Substitutions in an antibody Fv against a RelE/StbE family toxin

The surface covered by this binder took in the target's N-terminal strand, the helices beside it and a few nearby loop residues. The target was a type II toxin-antitoxin mRNA interferase of the RelE/StbE family, from the Patescibacteria group.

Target sequence: MEIILSHDASKQYKRLPISDKTKINKKLITLYQDPYGGKKLAGELEGIRSLRVWPYCILYAINKKTNMVEMHKIAHRQSVYK

Starting Fv: VH: QVQLVQSGAEVKKPGSSVKVSCKASGGTISRFIISWVRQAPGQGLEWMGWINVLSDRTNYAQKFQGRVIITADESSNTAYMELNSLKSEDTAVYYCAKDYQPNENYVILMGPGSLAIWGQGTMVTVSS VL: DIVLTQTPLSLPVSLGDQASISCRSSQSLLRSNGNNYLHWYLQKPGQSPKLLIYKASNRLSGVPDRFSGSGSGTDFTLKISRVEAEDLGVYFCSQGYSYNPITFGAGTKLELK

In silico complex, binder last:
């Protein structure tokens, strides 16, 4: 399943050091192959999934209309929900 | 609405290099994955590599590894393909092409490998 | 590398005919996400290739509904229900399953009898 980034997620991705981009990209290949691999979130984040790539957390949704993974946020795990 | 406009035809001698440009309009190149594909006269299509401009990641077909360099310049909204050590069998039309995305407001990081928008092509002739 | 075999290589037709083009892959193009990474292009004489169908069966916006794609795994078909003059040219299948390299079929020339 294809991976697209929101404007906010793309800015967060671009600021990352090369080594962190490399780790995130390796983990994103797993979502490309199986988009349901991330942890389902509840409450106000219903429909959002979380993928951990220490020290970061990736928040994403599966858009069933476009059949794509939409990344909404990439942030440090301690601040990802702010 | 996105358009890709390539630089003009070139005639080169064996052993030289060529650098073809691909300027995007109607969209921002940092949102795209750009592939380069060539077509020798009367022959089929051959993929050379791609660039993901946001991540500055490139990937080259093994056949061209070490001879091809794909780059992009966000300030000019332009991608480039440079092919070194040219041989007569490199005579072809060279295309840039944008990978498919259903919503241009998002940035594509991993696409389906389906080339939705193509440049007009650049003829490169290598003759002694 | 994934080899794509197109048949026929030449397809003479009359306008209004139905046309059918086959593409066979050396390996399955179906990923566990349920998508077949097989795409169809038309190249008219003197023009760049134009994407018609992506992921086996999805028509690109602006592509007429007389074009349809079907198949899964290793066997895929492009059909044109009523050939028009603007449909003449060379049709290529391509795979995006192995994103390095992306490969193309040899092409099928759709031409008038």
């Amino acid at each position: 399943m294809e991976i697209i980034l929101s404007h906010d997620a793309s800015k967060q991705y671009k600021r990352l050091p090369i080594s962190d981009k490399t780790k995130i990209n390796k983990k994103l290949i797993t979502l490309y192959q199986d988009p349901y691999g991330g942890k389902k979130l509840a409450g106000e984040l219903e429909g959002i999934r979380s993928l951990r790539v220490w020290p970061y957390c990736i928040l994403y949704a599966i858009n069933k209309k476009t059949n794509m993974v939409e990344m909404h946020k990439i942030a440090h795990r301690q601040s990802v929900y702010k | 609405q996105v358009q890709l406009v390539q630089s003009g035809a070139e005639v080169k001698k064996p052993g030289s290099s060529v650098k073809v440009s691909c300027k995007a309009s109607g969209g921002t190149i940092s949102r795209f994955i750009i592939s380069w594909v060539r077509q020798a006269p009367g022959q089929g299509l051959e993929w050379m590599g791609w660039i993901n401009v946001l991540s500055d990641r490139t990937n080259y077909a093994q056949k061209f590894q070490g001879r091809v360099i794909i780059t992009a310049d966000e300030s000019s909204n332009t991608a480039y393909m440079e092919l070194n050590s040219l041989k007569s069998e490199d005579t072809a039309v060279y295309y840039c092409a944008k990978d498919y995305q259903p919503n241009e407001n998002y940035v594509i990081l991993m696409g389906p490998g389906s080339l939705a928008i193509w440049g007009q092509g650049t003829m490169v002739t290598v003759s002694s | 590398d994934i080899v794509l075999t197109q048949t026929p290589l030449s397809l003479p037709v009359s306008l209004g005919d139905q046309a059918s083009i086959s593409c066979r892959s050396s390996q399955s193009l179906l990923r566990s996400n349920g998508n077949n990474y097989l795409h169809w292009y038309l190249q008219k004489p003197g023009q760049s290739p134009k994407l018609l169908i992506y992921k086996a069966s999805n028509r690109l916006s602006g592509v007429p509904d007389r074009f349809s794609g079907s198949g899964s795994g290793t066997d895929f078909t492009l059909k044109i229900s009523r050939v028009e003059a603007e449909d003449l040219g060379v049709y290529f299948c391509s795979q995006g399953y192995s994103y390095n390299p992306i490969t193309f079929g040899a092409g099928t020339k759709l031409e008038l009898k």

All structures and binding effects here were computed, and none was tested experimentally. The Fv's heavy and light chains are each numbered sequentially, without an antibody numbering scheme. Each round was built on the current lead, initially the starting Fv, and compared with it.

1. Heavy Y106F removed a hydroxyl in CDR-H3, and light Y37E replaced a CDR-L1 ring with an acid. The starting Fv had no reliable placement on the target, so neither tyrosine had assignable contacts. The model suggested that the pair left affinity lower than before. The variant could not be placed either, leaving the cause unclear.

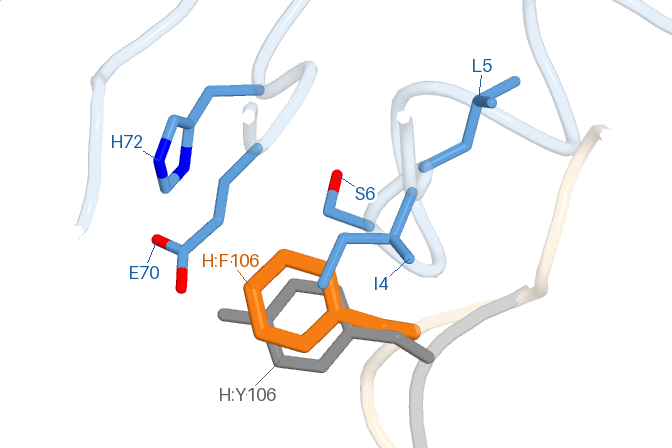
Heavy Y106F is shown with the old side chain gray, the new one orange, and target I4, L5, S6, E70 and H72 blue. These views use one predicted model apiece and draw its polar contacts as dashes; the discussion ignores those that don't recur across predictions.

2. Heavy L54S in CDR-H2 came with heavy M110I and G111Y in CDR-H3, again without known starting contacts. The change was predicted to hurt binding. No dependable complex emerged to explain why, and the starting Fv stayed.

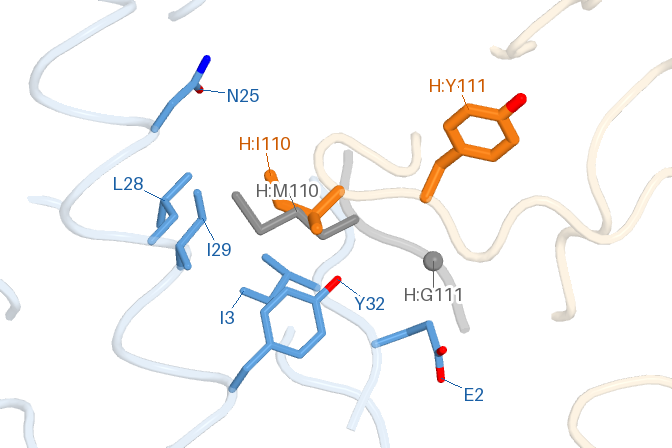
Heavy M110I and G111Y are shown with target E2, I3, I29 and Y32.

3. Heavy S55A in CDR-H2 and light N33D in CDR-L1 replaced two polar residues whose contacts were also undefined. Incorporating them was expected to boost affinity, and this became the current lead. The Fv now had a credible placement: heavy A55 rested against target Y13, while light D33 lay against target M1 and hydrogen-bonded to its backbone. A methyl group suits an aromatic face, and an acid may suit the positive N-terminus, so either could have helped.

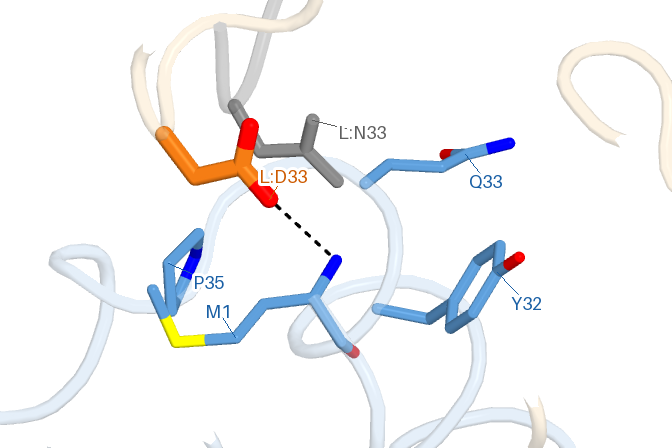
Light N33D is shown with target M1, Y32, Q33 and P35.

4. Light D33M replaced the acid bonded to target M1, and light K55V replaced a CDR-L2 lysine that formed a salt bridge with target E2. The model put affinity lower than before, and the placement became uncertain. Neither hydrophobic side chain could reproduce those polar interactions, which probably contributed.

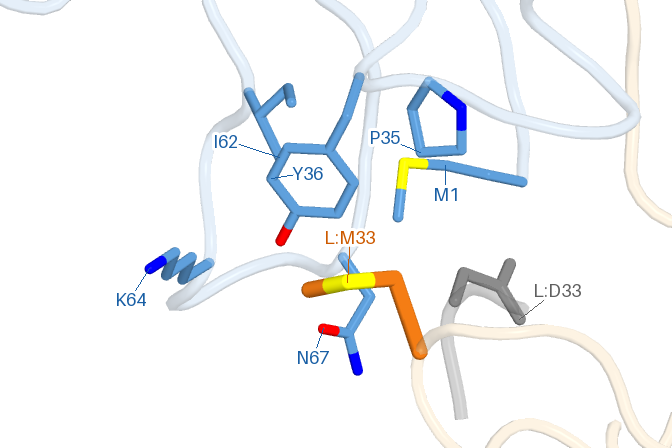
Light D33M is shown with target M1, P35, Y36 and N67.

5. Heavy A55G was combined with light R31E and Y37F. The alanine had touched target Y13, the CDR-L1 arginine had grazed target Y32 and Q33, and the tyrosine had hydrogen-bonded to the target M1 backbone. The change hurt predicted binding, with no clear binding mode remaining. Losing the methyl or the hydroxyl could explain this, as could the charge reversal.

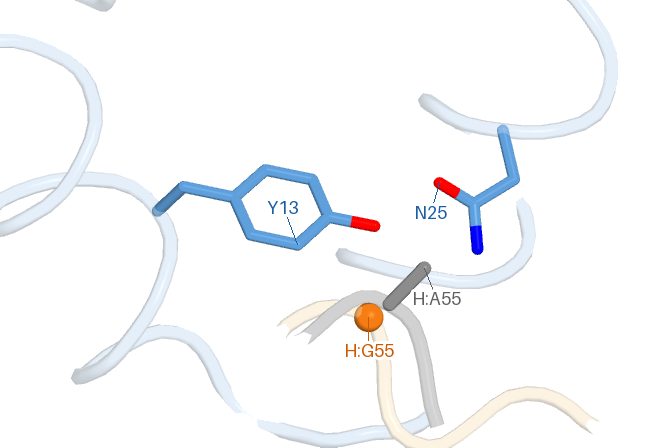
Heavy A55G is shown with target Y13 and N25.

6. Heavy L109M and G111I both altered CDR-H3. The leucine had paired its backbone with that of target I3 and nestled against target L5, Y13 and L28, while the glycine backbone had bonded to target Y32. Incorporating both was expected to reduce affinity sharply, and the complex was no longer well defined. A more flexible side chain at the hydrophobic patch, or a bulkier one replacing glycine, may have unsettled the loop.

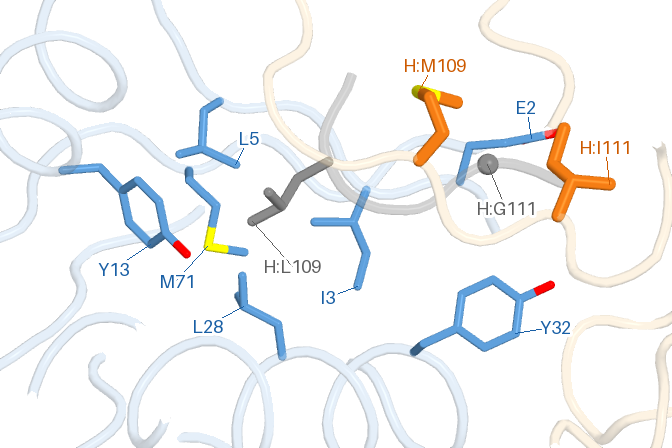
Heavy L109M and G111I are shown with target I3, L5, Y13, L28 and Y32.

7. Heavy V107P and G111W came with light R31E. The valine had made a backbone-to-backbone hydrogen bond with target L5 and touched target S10. The glycine had bonded to target Y32, which the arginine skimmed. The model suggested far lower affinity and offered no trustworthy placement. Proline lacks an amide hydrogen and tends to disrupt strand pairing, making it a plausible cause, though the other two substitutions could share the blame.

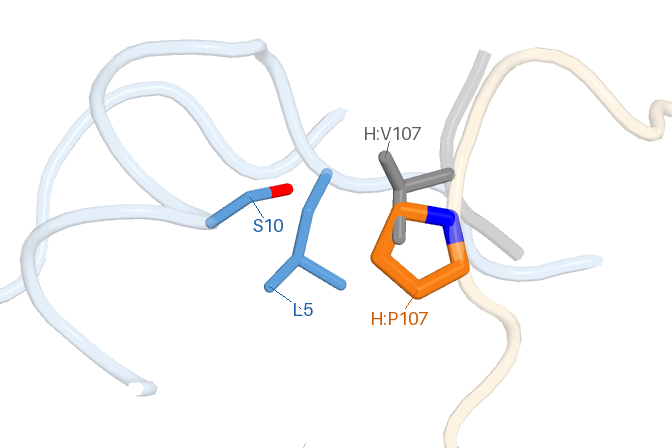
Heavy V107P is shown with target L5 and S10.

8. Heavy D56M, L109M and G111E changed a CDR-H2 acid that brushed target I18, along with the leucine and glycine from round 6. The change was predicted to hurt binding badly, and no contacts could be assigned. The resemblance to round 6 pointed toward heavy positions 109 and 111 without separating them.

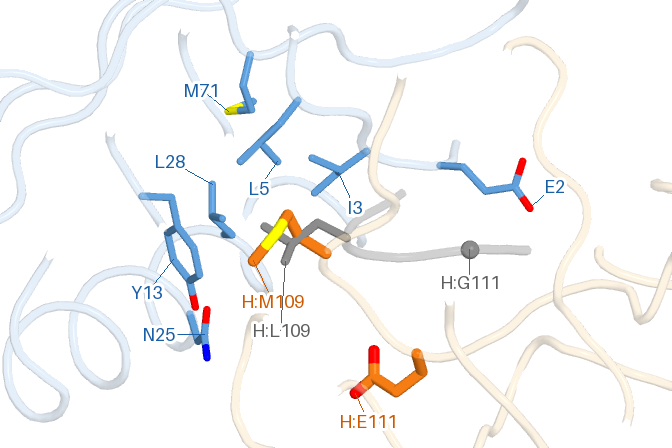
Heavy L109M and G111E are shown with target E2, I3, L5, Y13 and L28.

9. Heavy L109F was joined by light G96S and S98D in CDR-L3. The leucine had sat against target L5, Y13 and L28, the glycine had just reached target Y32, and the serine had no consistent partner. Incorporating all three was expected to boost affinity, and they were carried forward. Heavy F109 kept the backbone bond to target I3 and contacted target I3, L5, N25, L28 and I29, while the light substitutions added no contacts. The ring probably filled the hydrophobic patch better, although it was never tried alone. The gain came despite heavy M110 losing target L28 and I29, and heavy L54 losing a bond to target K21.

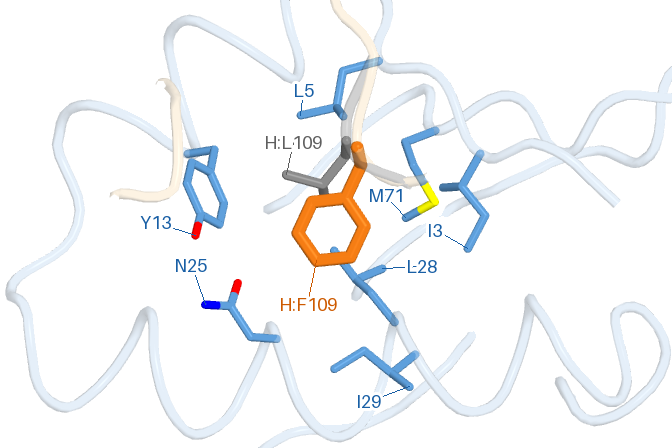
Heavy L109F is shown with target I3, L5, Y13, N25, L28 and I29.

10. Heavy G111I replaced a glycine now only grazing target E2 and Y32, and light D33E lengthened the acid at target M1. Modeled affinity came out lower than before. The isoleucine leaned on target Y32, and the glutamate kept the aspartate's contacts. However, heavy M110 lost target Y32 and heavy P112 lost target E2, so the added bulk may have shifted CDR-H3 at a cost that new contacts elsewhere did not repay.

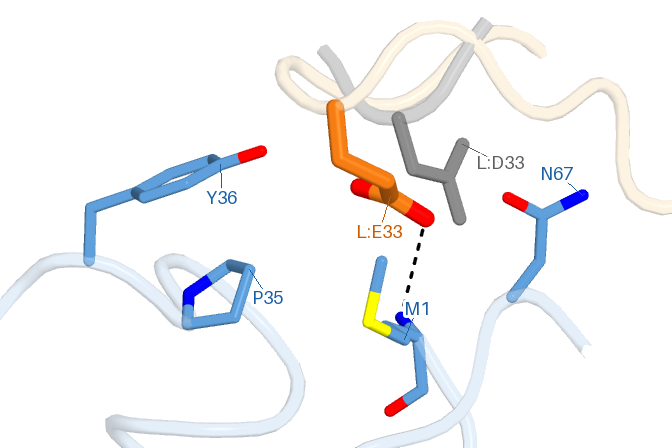
Light D33E is shown with target M1, P35, Y36 and N67.

11. Heavy P112R replaced a CDR-H3 proline resting on target E2, and light R31N replaced the arginine near target Y32 and Q33. The change was computed to hurt binding. Heavy R112 still touched target E2 and gained packing and a hydrogen bond with target Y32, while light N31 had no lasting contact. The contacts did not readily explain the decline, though losing proline's rigidity might.

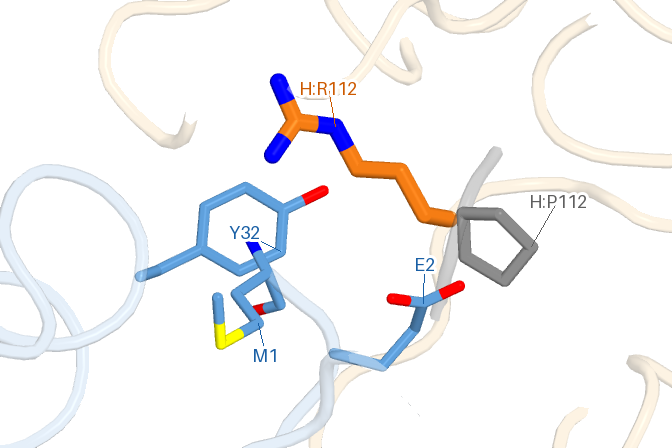
Heavy P112R is shown with target M1, E2 and Y32.

12. Heavy I108K and light R31H changed two loosely engaged residues, the isoleucine near target I3 and I4 and the arginine near target Y32 and Q33. Incorporating them raised predicted affinity, giving a new current lead. Heavy K108 remained peripheral, though close to the oppositely charged target E2. Light H31 settled against target Y32 and Q33 and bonded to the backbone of the former. The backbones of heavy P112 and light S96 also gained bonds to target Y32. A closer fit around that tyrosine was the likely benefit, but neither substitution was isolated.

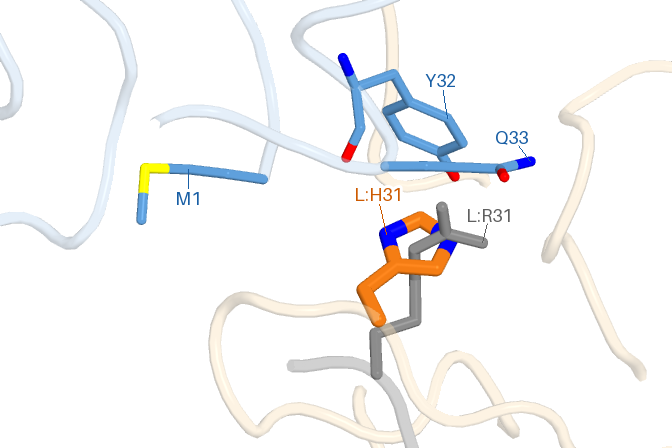
Light R31H is shown with target M1, Y32 and Q33.

13. Heavy M110L was paired with light N35T in CDR-L1. The methionine had shared a backbone bond with target I3 and touched target I3, I29 and Y32, while the asparagine had skimmed target N67. The model suggested lower affinity. Leucine kept those contacts and threonine gained a bond to target N67, but heavy P112 and light Y37 lost their respective bond and packing with target Y32. That loosening may have outweighed the gain.

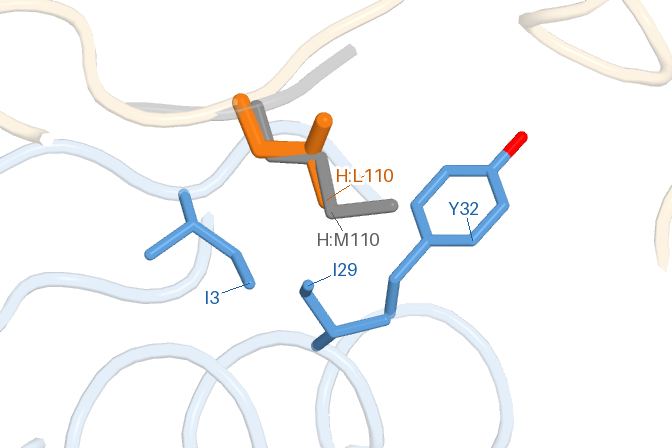
Heavy M110L is shown with target I3, I29 and Y32.

14. Heavy M110L replaced the same methionine, this time with light Y97V. That CDR-L3 tyrosine had lain against target Q33 and bonded to it through its own backbone. The change was predicted to hurt binding severely. Leucine no longer reached target I29, valine only grazed target Y32, and light D98 lost a bond to target Q33. Weaker engagement of target Q33 could explain why the drop exceeded that in round 13.

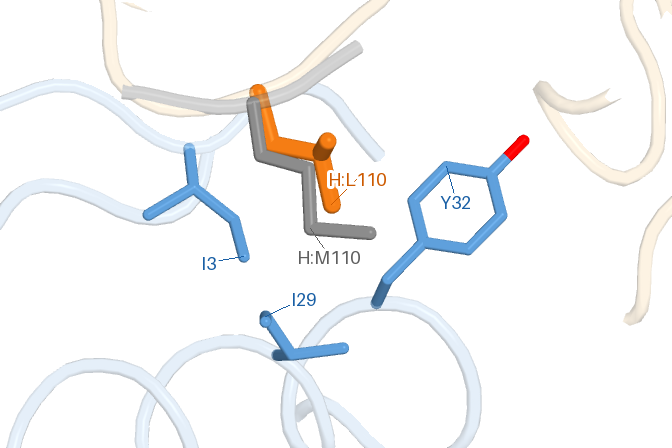
Heavy M110L is shown beside target I3, I29 and Y32.

15. Heavy R57L replaced a CDR-H2 arginine lying against target N25 and I29, and light Y97V replaced the tyrosine at target Q33. Incorporating them was expected to leave affinity about where it was, so the current lead stayed. Leucine retained target I29, and this time valine preserved the backbone bond to target Q33. The tyrosine ring therefore seemed dispensable in this setting, although new bonds from light D33 and N35 to target N67 may have compensated.

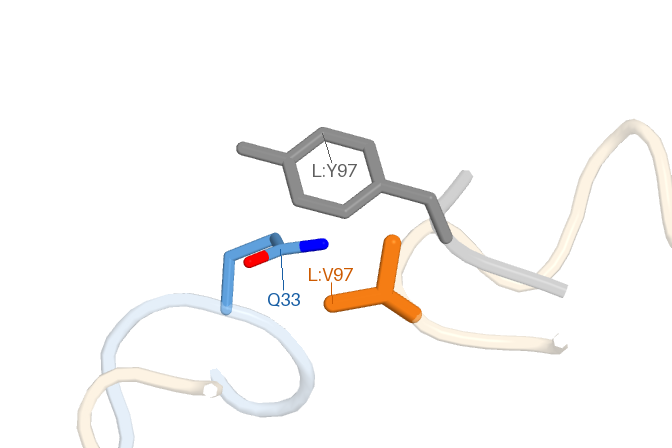
Light Y97V is shown with target Q33.

16. Heavy Q101N shortened a CDR-H3 residue with no regular partner, and heavy M110L replaced the methionine against target I3, I29 and Y32. The model left affinity lower than before. Asparagine brushed target I4 and leucine added target L28, but heavy D99 came near the like-charged target E2. Heavy P112 also lost its bond to target Y32, as in every variant with heavy M110L, suggesting that the branched side chain nudged the loop.

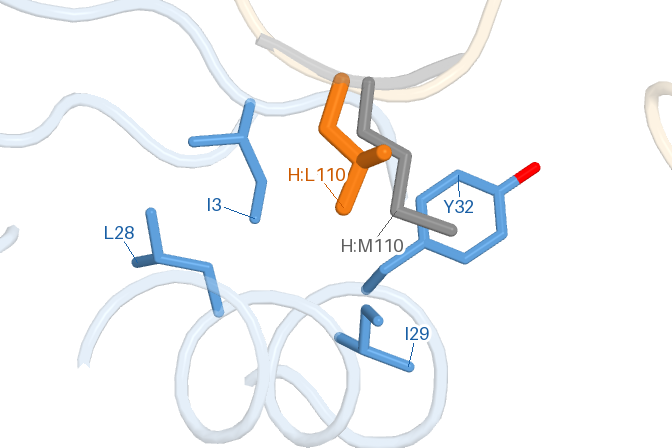
Heavy M110L is shown with target I3, L28, I29 and Y32.

The best design overall came from round 12, carrying heavy S55A, I108K and L109F with light R31H, N33D, G96S and S98D. Its predicted binding was far better than the starting Fv's, with moderate confidence in the modeled interface.

Final Fv: VH: QVQLVQSGAEVKKPGSSVKVSCKASGGTISRFIISWVRQAPGQGLEWMGWINVLADRTNYAQKFQGRVIITADESSNTAYMELNSLKSEDTAVYYCAKDYQPNENYVKFMGPGSLAIWGQGTMVTVSS VL: DIVLTQTPLSLPVSLGDQASISCRSSQSLLHSDGNNYLHWYLQKPGQSPKLLIYKASNRLSGVPDRFSGSGSGTDFTLKISRVEAEDLGVYFCSQSYDYNPITFGAGTKLELK

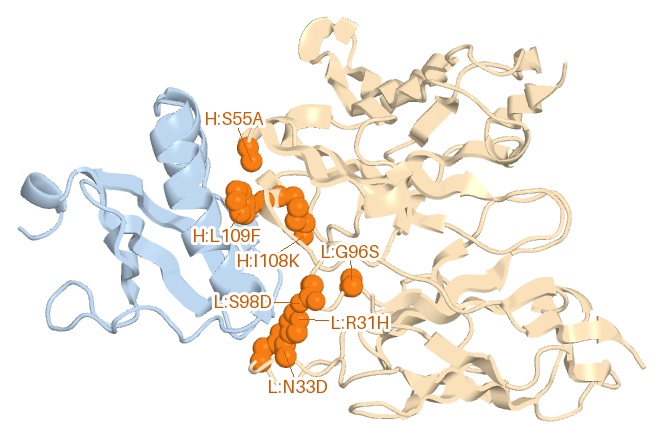
The final complex is shown with the target pale blue, the binder pale orange and the side chains that differ from the start as orange spheres.

For this target, the predictions favored a CDR-H3 that paired with the N-terminal strand, using the backbones of heavy V107, F109 and M110 against target L5 and I3. They favored an aromatic ring at heavy 109 for the hydrophobic patch, unbranched methionine at heavy 110, and glycine and proline just after it. CDR-H2 supported this with heavy L54 against target L5, S10 and K14 and a small alanine at heavy 55 against target Y13, while heavy E74 in the framework formed a salt bridge with target K14.

On the light chain, the preferred chemistry was more polar: a short acid at 33 and tyrosine at 37 for the target M1 backbone, lysine at 55 for target E2, and histidine at 31 working with CDR-L3 around target Y32 and Q33. The predictions disfavored combinations that removed those polar groups, put proline at heavy 107, branched heavy 110 or enlarged heavy 111, even when new contacts appeared. Because substitutions always came in groups, each single-position preference remains an inference.